# Reshaping a minibinder against a Campylobacter transposase

Our target is a transposase from Campylobacter, or possibly one domain of it. The site is mostly helical, with leucines, isoleucines and tyrosines among charged residues and a few loops.

Here is the target: MVNLIKELEDIKVASEDEIFNLVCELIPQTKYILDNEKGMGKNLAIYLFPIFYYSKDKNYKEIISFLGLTPTIYESGTSVKKRTKIDKKGSNLVRKALFMSALSCVRFNPKFKDFYERLLSNGKPKKVALIAVCNKMIRHLKNKYFRYE

And here is our starting minibinder, 74 residues with three helices: SKEEIEETISELAARRTILKMLLKIDDIEGQHAYMVANGLISPDEKPDAKKTKKKIKKAIKKLEKQEKELKKKQ

Co-folded model of the target and the binder:
Amino acid sequence: MVNLIKELEDIKVASEDEIFNLVCELIPQTKYILDNEKGMGKNLAIYLFPIFYYSKDKNYKEIISFLGLTPTIYESGTSVKKRTKIDKKGSNLVRKALFMSALSCVRFNPKFKDFYERLLSNGKPKKVALIAVCNKMIRHLKNKYFRYE
Amino acid sequence: SKEEIEETISELAARRTILKMLLKIDDIEGQHAYMVANGLISPDEKPDAKKTKKKIKKAIKKLEKQEKELKKKQ
């Protein structure tokens, strides 16, 4: 009974490690990125990096739109159009991984910390600033490590 | 709790979807050469796409089995 939570955590950790190794084999820059980008970890790599490679002919703005991170989505207030169950479930987990990494990046990665603090000093709410950090992370990663030119 | 089991099943299913996306990657050797040429990775190992995709297919089946076993515990 007491060990069920531990068993579930062990399954998740083992699955994360196995998938991370496969991501490293197919996306060879993965370890280099994590070694050089403070605040980014295995969970982000598992969910985000395959999307960059799978969408190699798309620019970073299309990836941001696909993940539902555009500022105009906040202003609309409705999501009745363009619903898909599969995209919604996968997009939620990718967004969760990205938000958790953004929280770490704004503390430990000078580039994203400085950007975040500037937005706060200009009066942006924390959630709006974190979404902007997520967008900047996608642009940075795509342009620096996932260029197919 | 039952809710924690459901969350774990959902996460494993999403990871299975990620593995299916990885199976569709088709220019692993070209990407590796590009990264080596730009100094982003070591030139240590040559990628073997067929071997890695076999590992991915096995990982998908392993996740399917784990999901089924967890559903029995609900």

Every structure and outcome you will meet comes from computation, and none is measured. Each trial alters the best design so far, which we call the template.

## Trial 1: E to Y at position 11, M to L at position 35

We begin with binder E11, in the first helix, which grazes target K12 and Y47, and binder M35, in the second, which rests on target Q29.

The predicted verdict on binding is steady, so the template stays. The tyrosine meets target K12 and the leucine adds target P28, but extra contact brings no evident benefit.

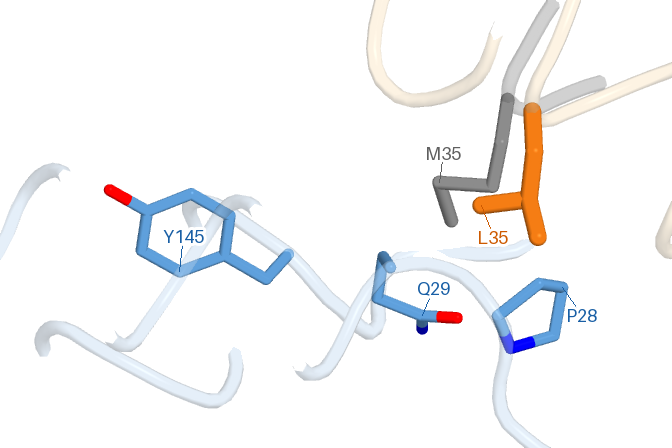
M to L at position 35, old side chain gray and new orange, with target P28, Q29 and Y145 in blue. Throughout, dashed lines are the polar contacts of just the one model drawn; only those that persist from model to model count as bonds in the text.

## Trial 2: R to L at position 15, Q to L at position 31

Binder R15, in the first helix, hydrogen bonds to target S15, Y47 and the K12 backbone. Binder Q31, in the second, touches target Y53 and Y148.

As for this pair, the binder is predicted to bind more loosely. Binder L31 keeps both tyrosines, while L15 touches target E16, I19 and Y47 without hydrogen bonding. That loss may be the cost, though neither substitution is isolated.

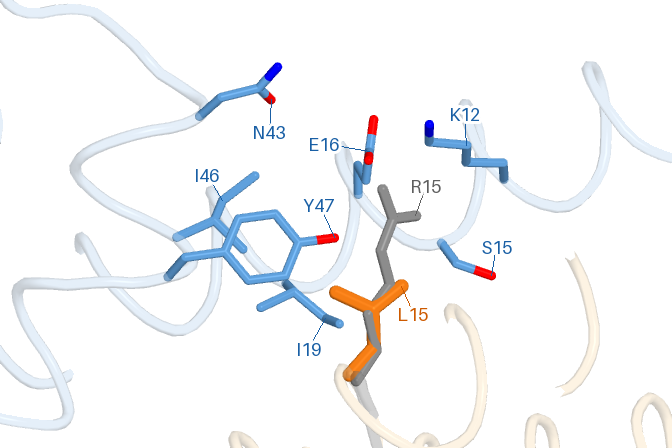
R to L at position 15, near target K12, S15 and Y47.

## Trial 3: L to R at position 19, L to F at position 40

Binder L19, in the first helix, lies against target I19, and binder L40, in a loop, against target Y32.

Set against the template, this variant is a weaker predicted binder. The arginine forms a salt bridge with target E18, and the phenylalanine adds target K144 and Y145. But binder R15 loses target S15, so perhaps the new arginine unsettles its neighbor.

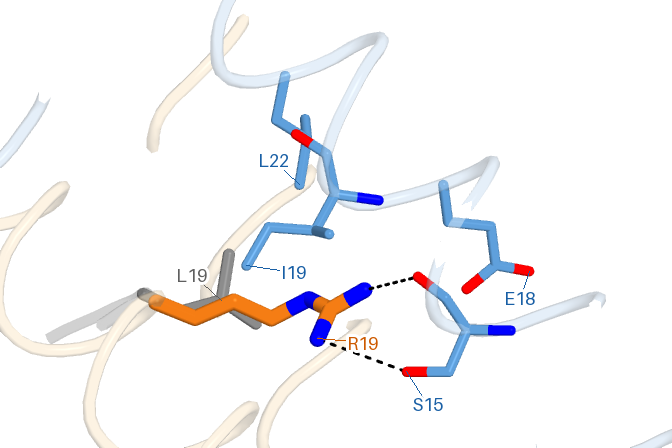
L to R at position 19, near target S15, E18 and I19.

## Trial 4: I to T at position 18, L to Q at position 40

Now two hydrophobic binder residues turn polar: I18, in the first helix against target Y47 and P50, and L40, against target Y32.

Introduced into the template, they produce no net change in predicted binding. The threonine touches target I46 and P50, while the glutamine keeps target Y32 and hydrogen bonds to the K144 backbone. Both may be tolerated, or their effects may cancel.

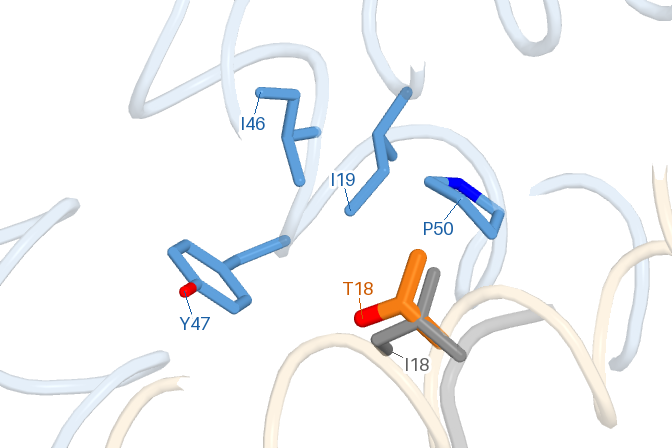
I to T at position 18, near target I46, Y47 and P50.

## Trial 5: L to R at position 22

Binder L22, late in the first helix, nestles against target L26 and P50.

With arginine here, the modelled hold loosens drastically, and the binder cannot be placed reliably. The likely reason is the cost of burying a charge among hydrophobic side chains.

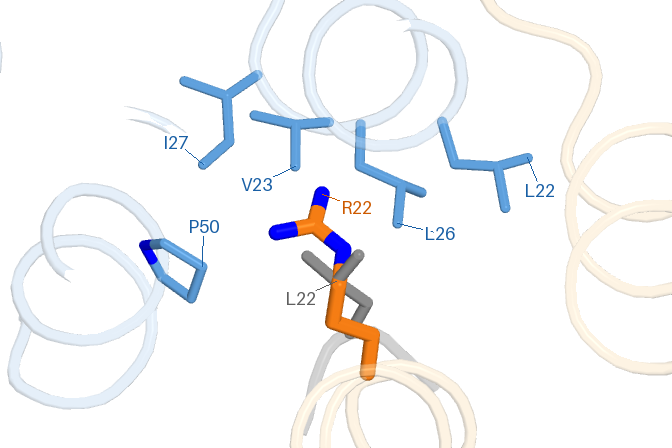
L to R at binder position 22, near target L22, V23, L26 and P50.

## Trial 6: H to Q at position 32

Binder H32, in the second helix, only brushes target P28.

The verdict is steady predicted binding. Glutamine finds no lasting contact, which suggests that this position contributes little.

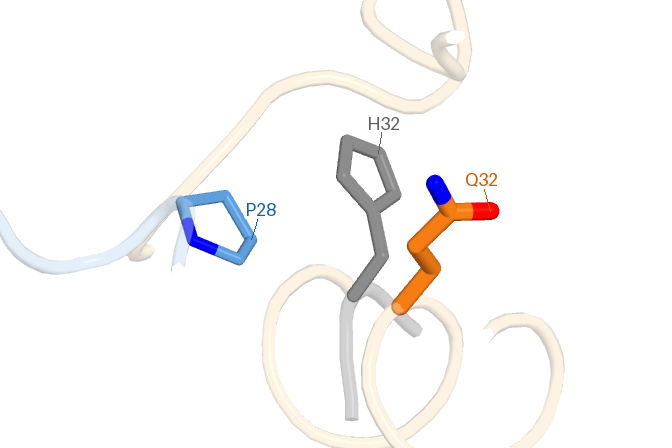
H to Q at position 32, near target P28.

## Trial 7: S to N at position 10, I to L at position 56

Binder S10, in the first helix, skims target K89. Binder I56, in the third, sits against target L22 and L26.

For this pair, the prediction is looser binding. Yet asparagine settles against target K89 and leucine keeps both partners, so the contacts do not explain the loss.

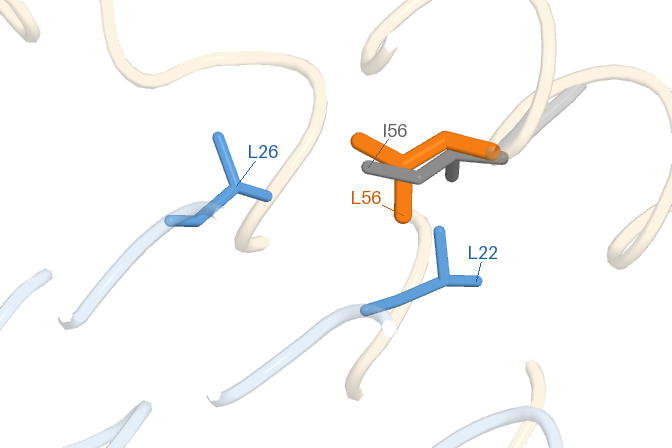
I to L at position 56, near target L22 and L26.

## Trial 8: I to F at position 28

Binder I28, in the second helix, leans on target L26.

The phenylalanine variant is computed to bind about as well as the template. Its ring meets the same leucine, so the added bulk apparently buys nothing.

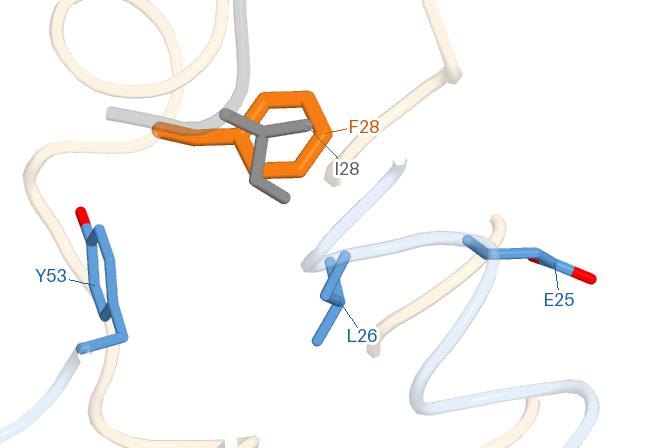
I to F at position 28, near target E25, L26 and Y53.

## Trial 9: L to V at position 12, L to A at position 19

Here two leucines of the binder's first helix shrink. L12 touches target I11, and L19 touches target I19.

Together they produce a loss in predicted binding. Both shorter side chains scarcely reach their partners, and binder R15 loses target Y47. This face of the helix probably needs the reach.

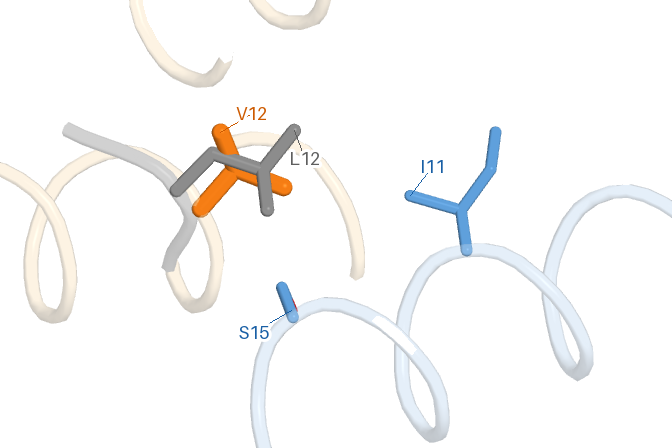
L to V at position 12, near target I11 and S15.

## Trial 10: R to W at position 15, I to F at position 25

Our template is still the starting design. Binder R15 lies along target S15, E16, I19 and Y47, and binder I25, in a loop, touches target Y53.

With both aromatics, the predicted hold tightens, and this becomes the template. Tryptophan covers arginine's patch and keeps the hydrogen bond to target Y47, which leucine could not. Phenylalanine adds target L26 and I27. Broader packing may explain the gain, but we cannot divide the credit.

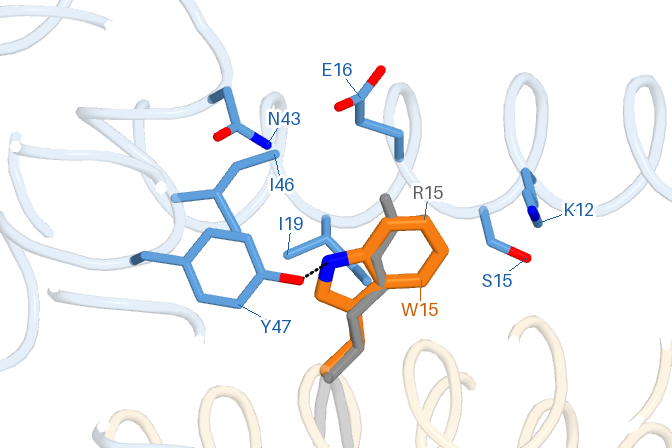
R to W at position 15, near target K12, S15, E16, I19 and Y47.

## Trial 11: M to A at position 21

Binder M21, in the first helix, reaches target I51, Y54 and I86.

The verdict is that predicted binding worsens. Alanine retains only a glancing contact with target Y54, probably leaving a hydrophobic patch uncovered.

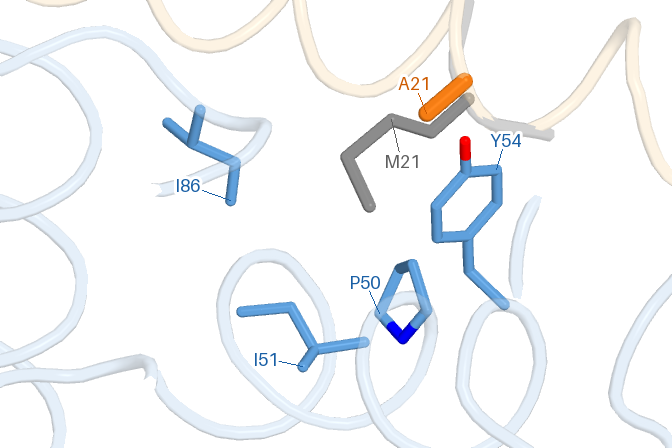
M to A at position 21, near target I51, Y54 and I86.

## Trial 12: Q to I at position 66

Binder Q66, in the third helix, hydrogen bonds to target S15.

As for isoleucine here, the binder is expected to bind much like the template, which we keep. Contact with target I11 replaces the hydrogen bond, seemingly an even trade.

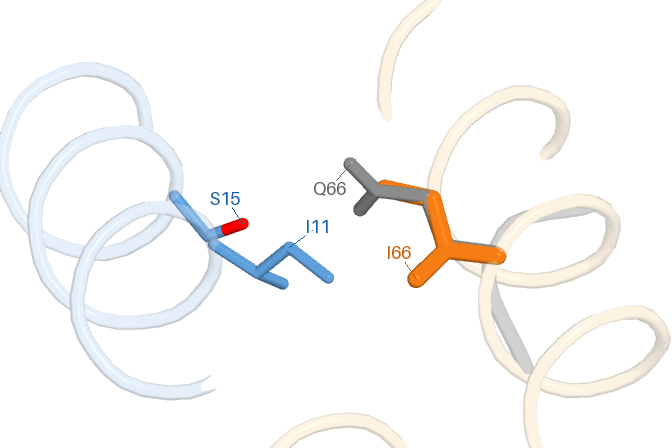
Q to I at position 66, near target I11 and S15.

## Trial 13: L to M at position 22

We return to binder L22, which now touches target V23, L26 and P50.

Set against the template, the methionine variant is a stronger predicted binder, and we carry it forward. Methionine keeps those partners and adds the target's own L22. It probably fits because it is long and flexible without arginine's charge.

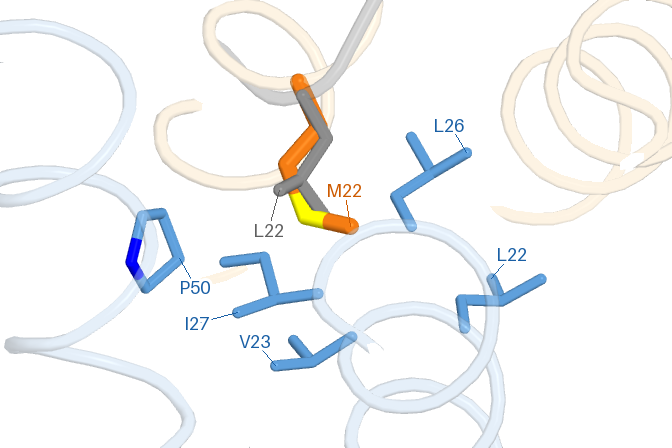
L to M at binder position 22, near target L22, V23, L26 and P50.

## Trial 14: M to L at position 21, M to L at position 35

Binder M21 now meets target P50, I51 and Y54, and binder M35 meets target Q29 and Y148.

Introduced into the template, the leucines produce a gain in predicted binding, and both stay. They preserve those contacts, and binder L35 adds target P28. Leucine may supply the bulk alanine lacked at 21, with less flexibility than methionine. Binder L35 also appeared in a neutral pair earlier, but neither substitution has been tested alone.

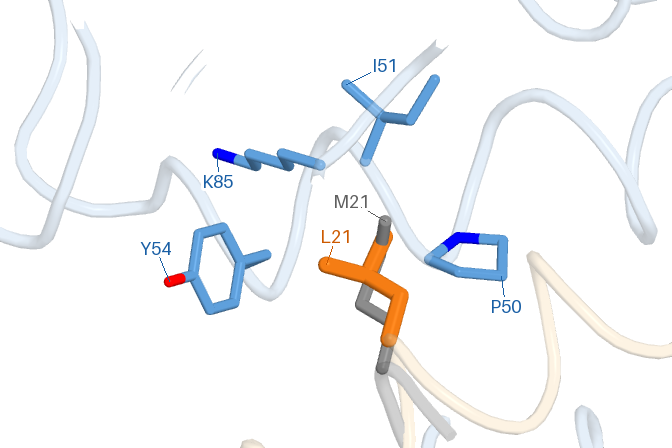
M to L at position 21, near target P50, I51 and Y54.

## Trial 15: L to P at position 19, I to V at position 28

Binder L19 touches target I19. Binder I28 touches target L26 and Y53, hydrogen bonding to the latter through its backbone.

With these substitutions, the modelled hold loosens greatly, and no trustworthy arrangement emerges. Proline disrupting the first helix is the natural suspect, though valine may contribute.

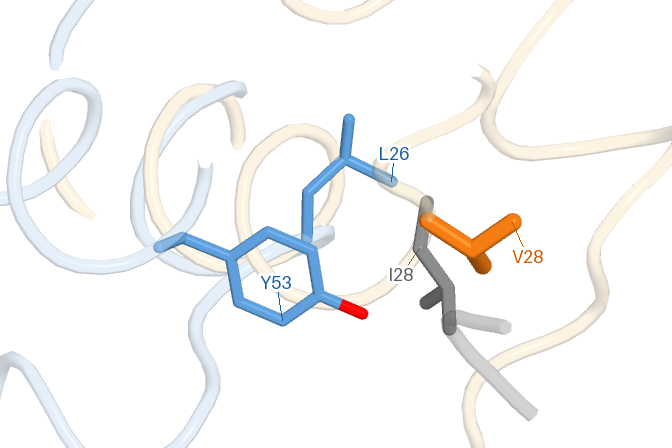
I to V at position 28, overlaid on the template's pose near target L26 and Y53.

## Trial 16: E to K at position 11, F to W at position 25

Binder E11 now forms a salt bridge with target K12, and binder F25 sits among target L26, I27, P50, Y53 and Y54.

For this pair, we get looser predicted binding. The salt bridge disappears, tryptophan retains only target Y53, adding a hydrogen bond, and binder L21 loses target P50 and I51. Charge repulsion, an oversized ring or both could be responsible.

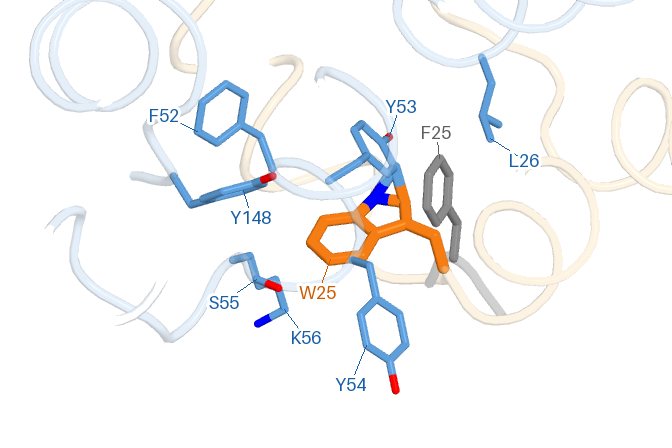
F to W at position 25, near target L26, Y53 and Y54.

## Trial 17: F to L at position 25, K to E at position 71

Binder F25 starts among those same partners, while binder K71, in the third helix, has no consistent target contact.

This variant is an equivalent predicted binder, so the template stays. Leucine keeps target I27, Y53 and Y54, apparently enough, and glutamate finds no stable partner either.

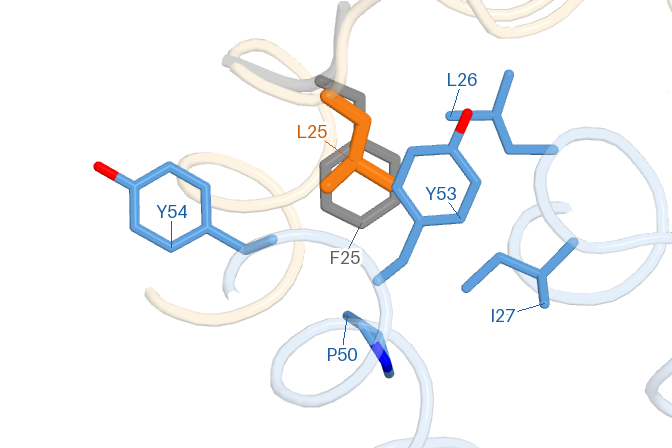
F to L at position 25, near target I27, Y53 and Y54.

## What this target wants

Our best design comes from trial 14. It carries W15, L21, M22, F25 and L35, and is predicted to bind far better than the start, with a confidently modelled interface.

Here is its sequence: SKEEIEETISELAAWRTILKLMLKFDDIEGQHAYLVANGLISPDEKPDAKKTKKKIKKAIKKLEKQEKELKKKQ

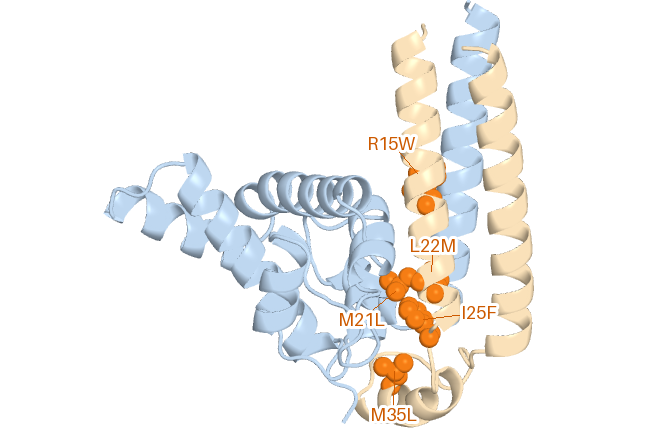
The final complex, target pale blue and binder pale orange, with side chains changed from the start as orange spheres.

So what should you take home? The predictions favor a hydrophobic center on the binder. That means methionine at 22 against target L22, V23, L26 and P50, leucine's bulk at 21 against target I51 and Y54, and phenylalanine or leucine at 25 beside target Y53.

Paired substitutions suggest, less firmly, tryptophan at 15 to pack and hydrogen bond with target Y47, and leucines at 12, 19 and 35. Around them, binder E11, D26, K55, K62 and K73 form modelled salt bridges with target K12, K56, E25, E18 and E7, respectively.

The predictions argue most directly against arginine at binder position 22 and alanine at 21. From the pairs, be wary of proline, arginine or alanine at 19, valine at 12, leucine at 15, lysine at 11 and tryptophan at 25. And judge a substitution by how the whole interface responds, because added contacts alone often leave predicted binding no better.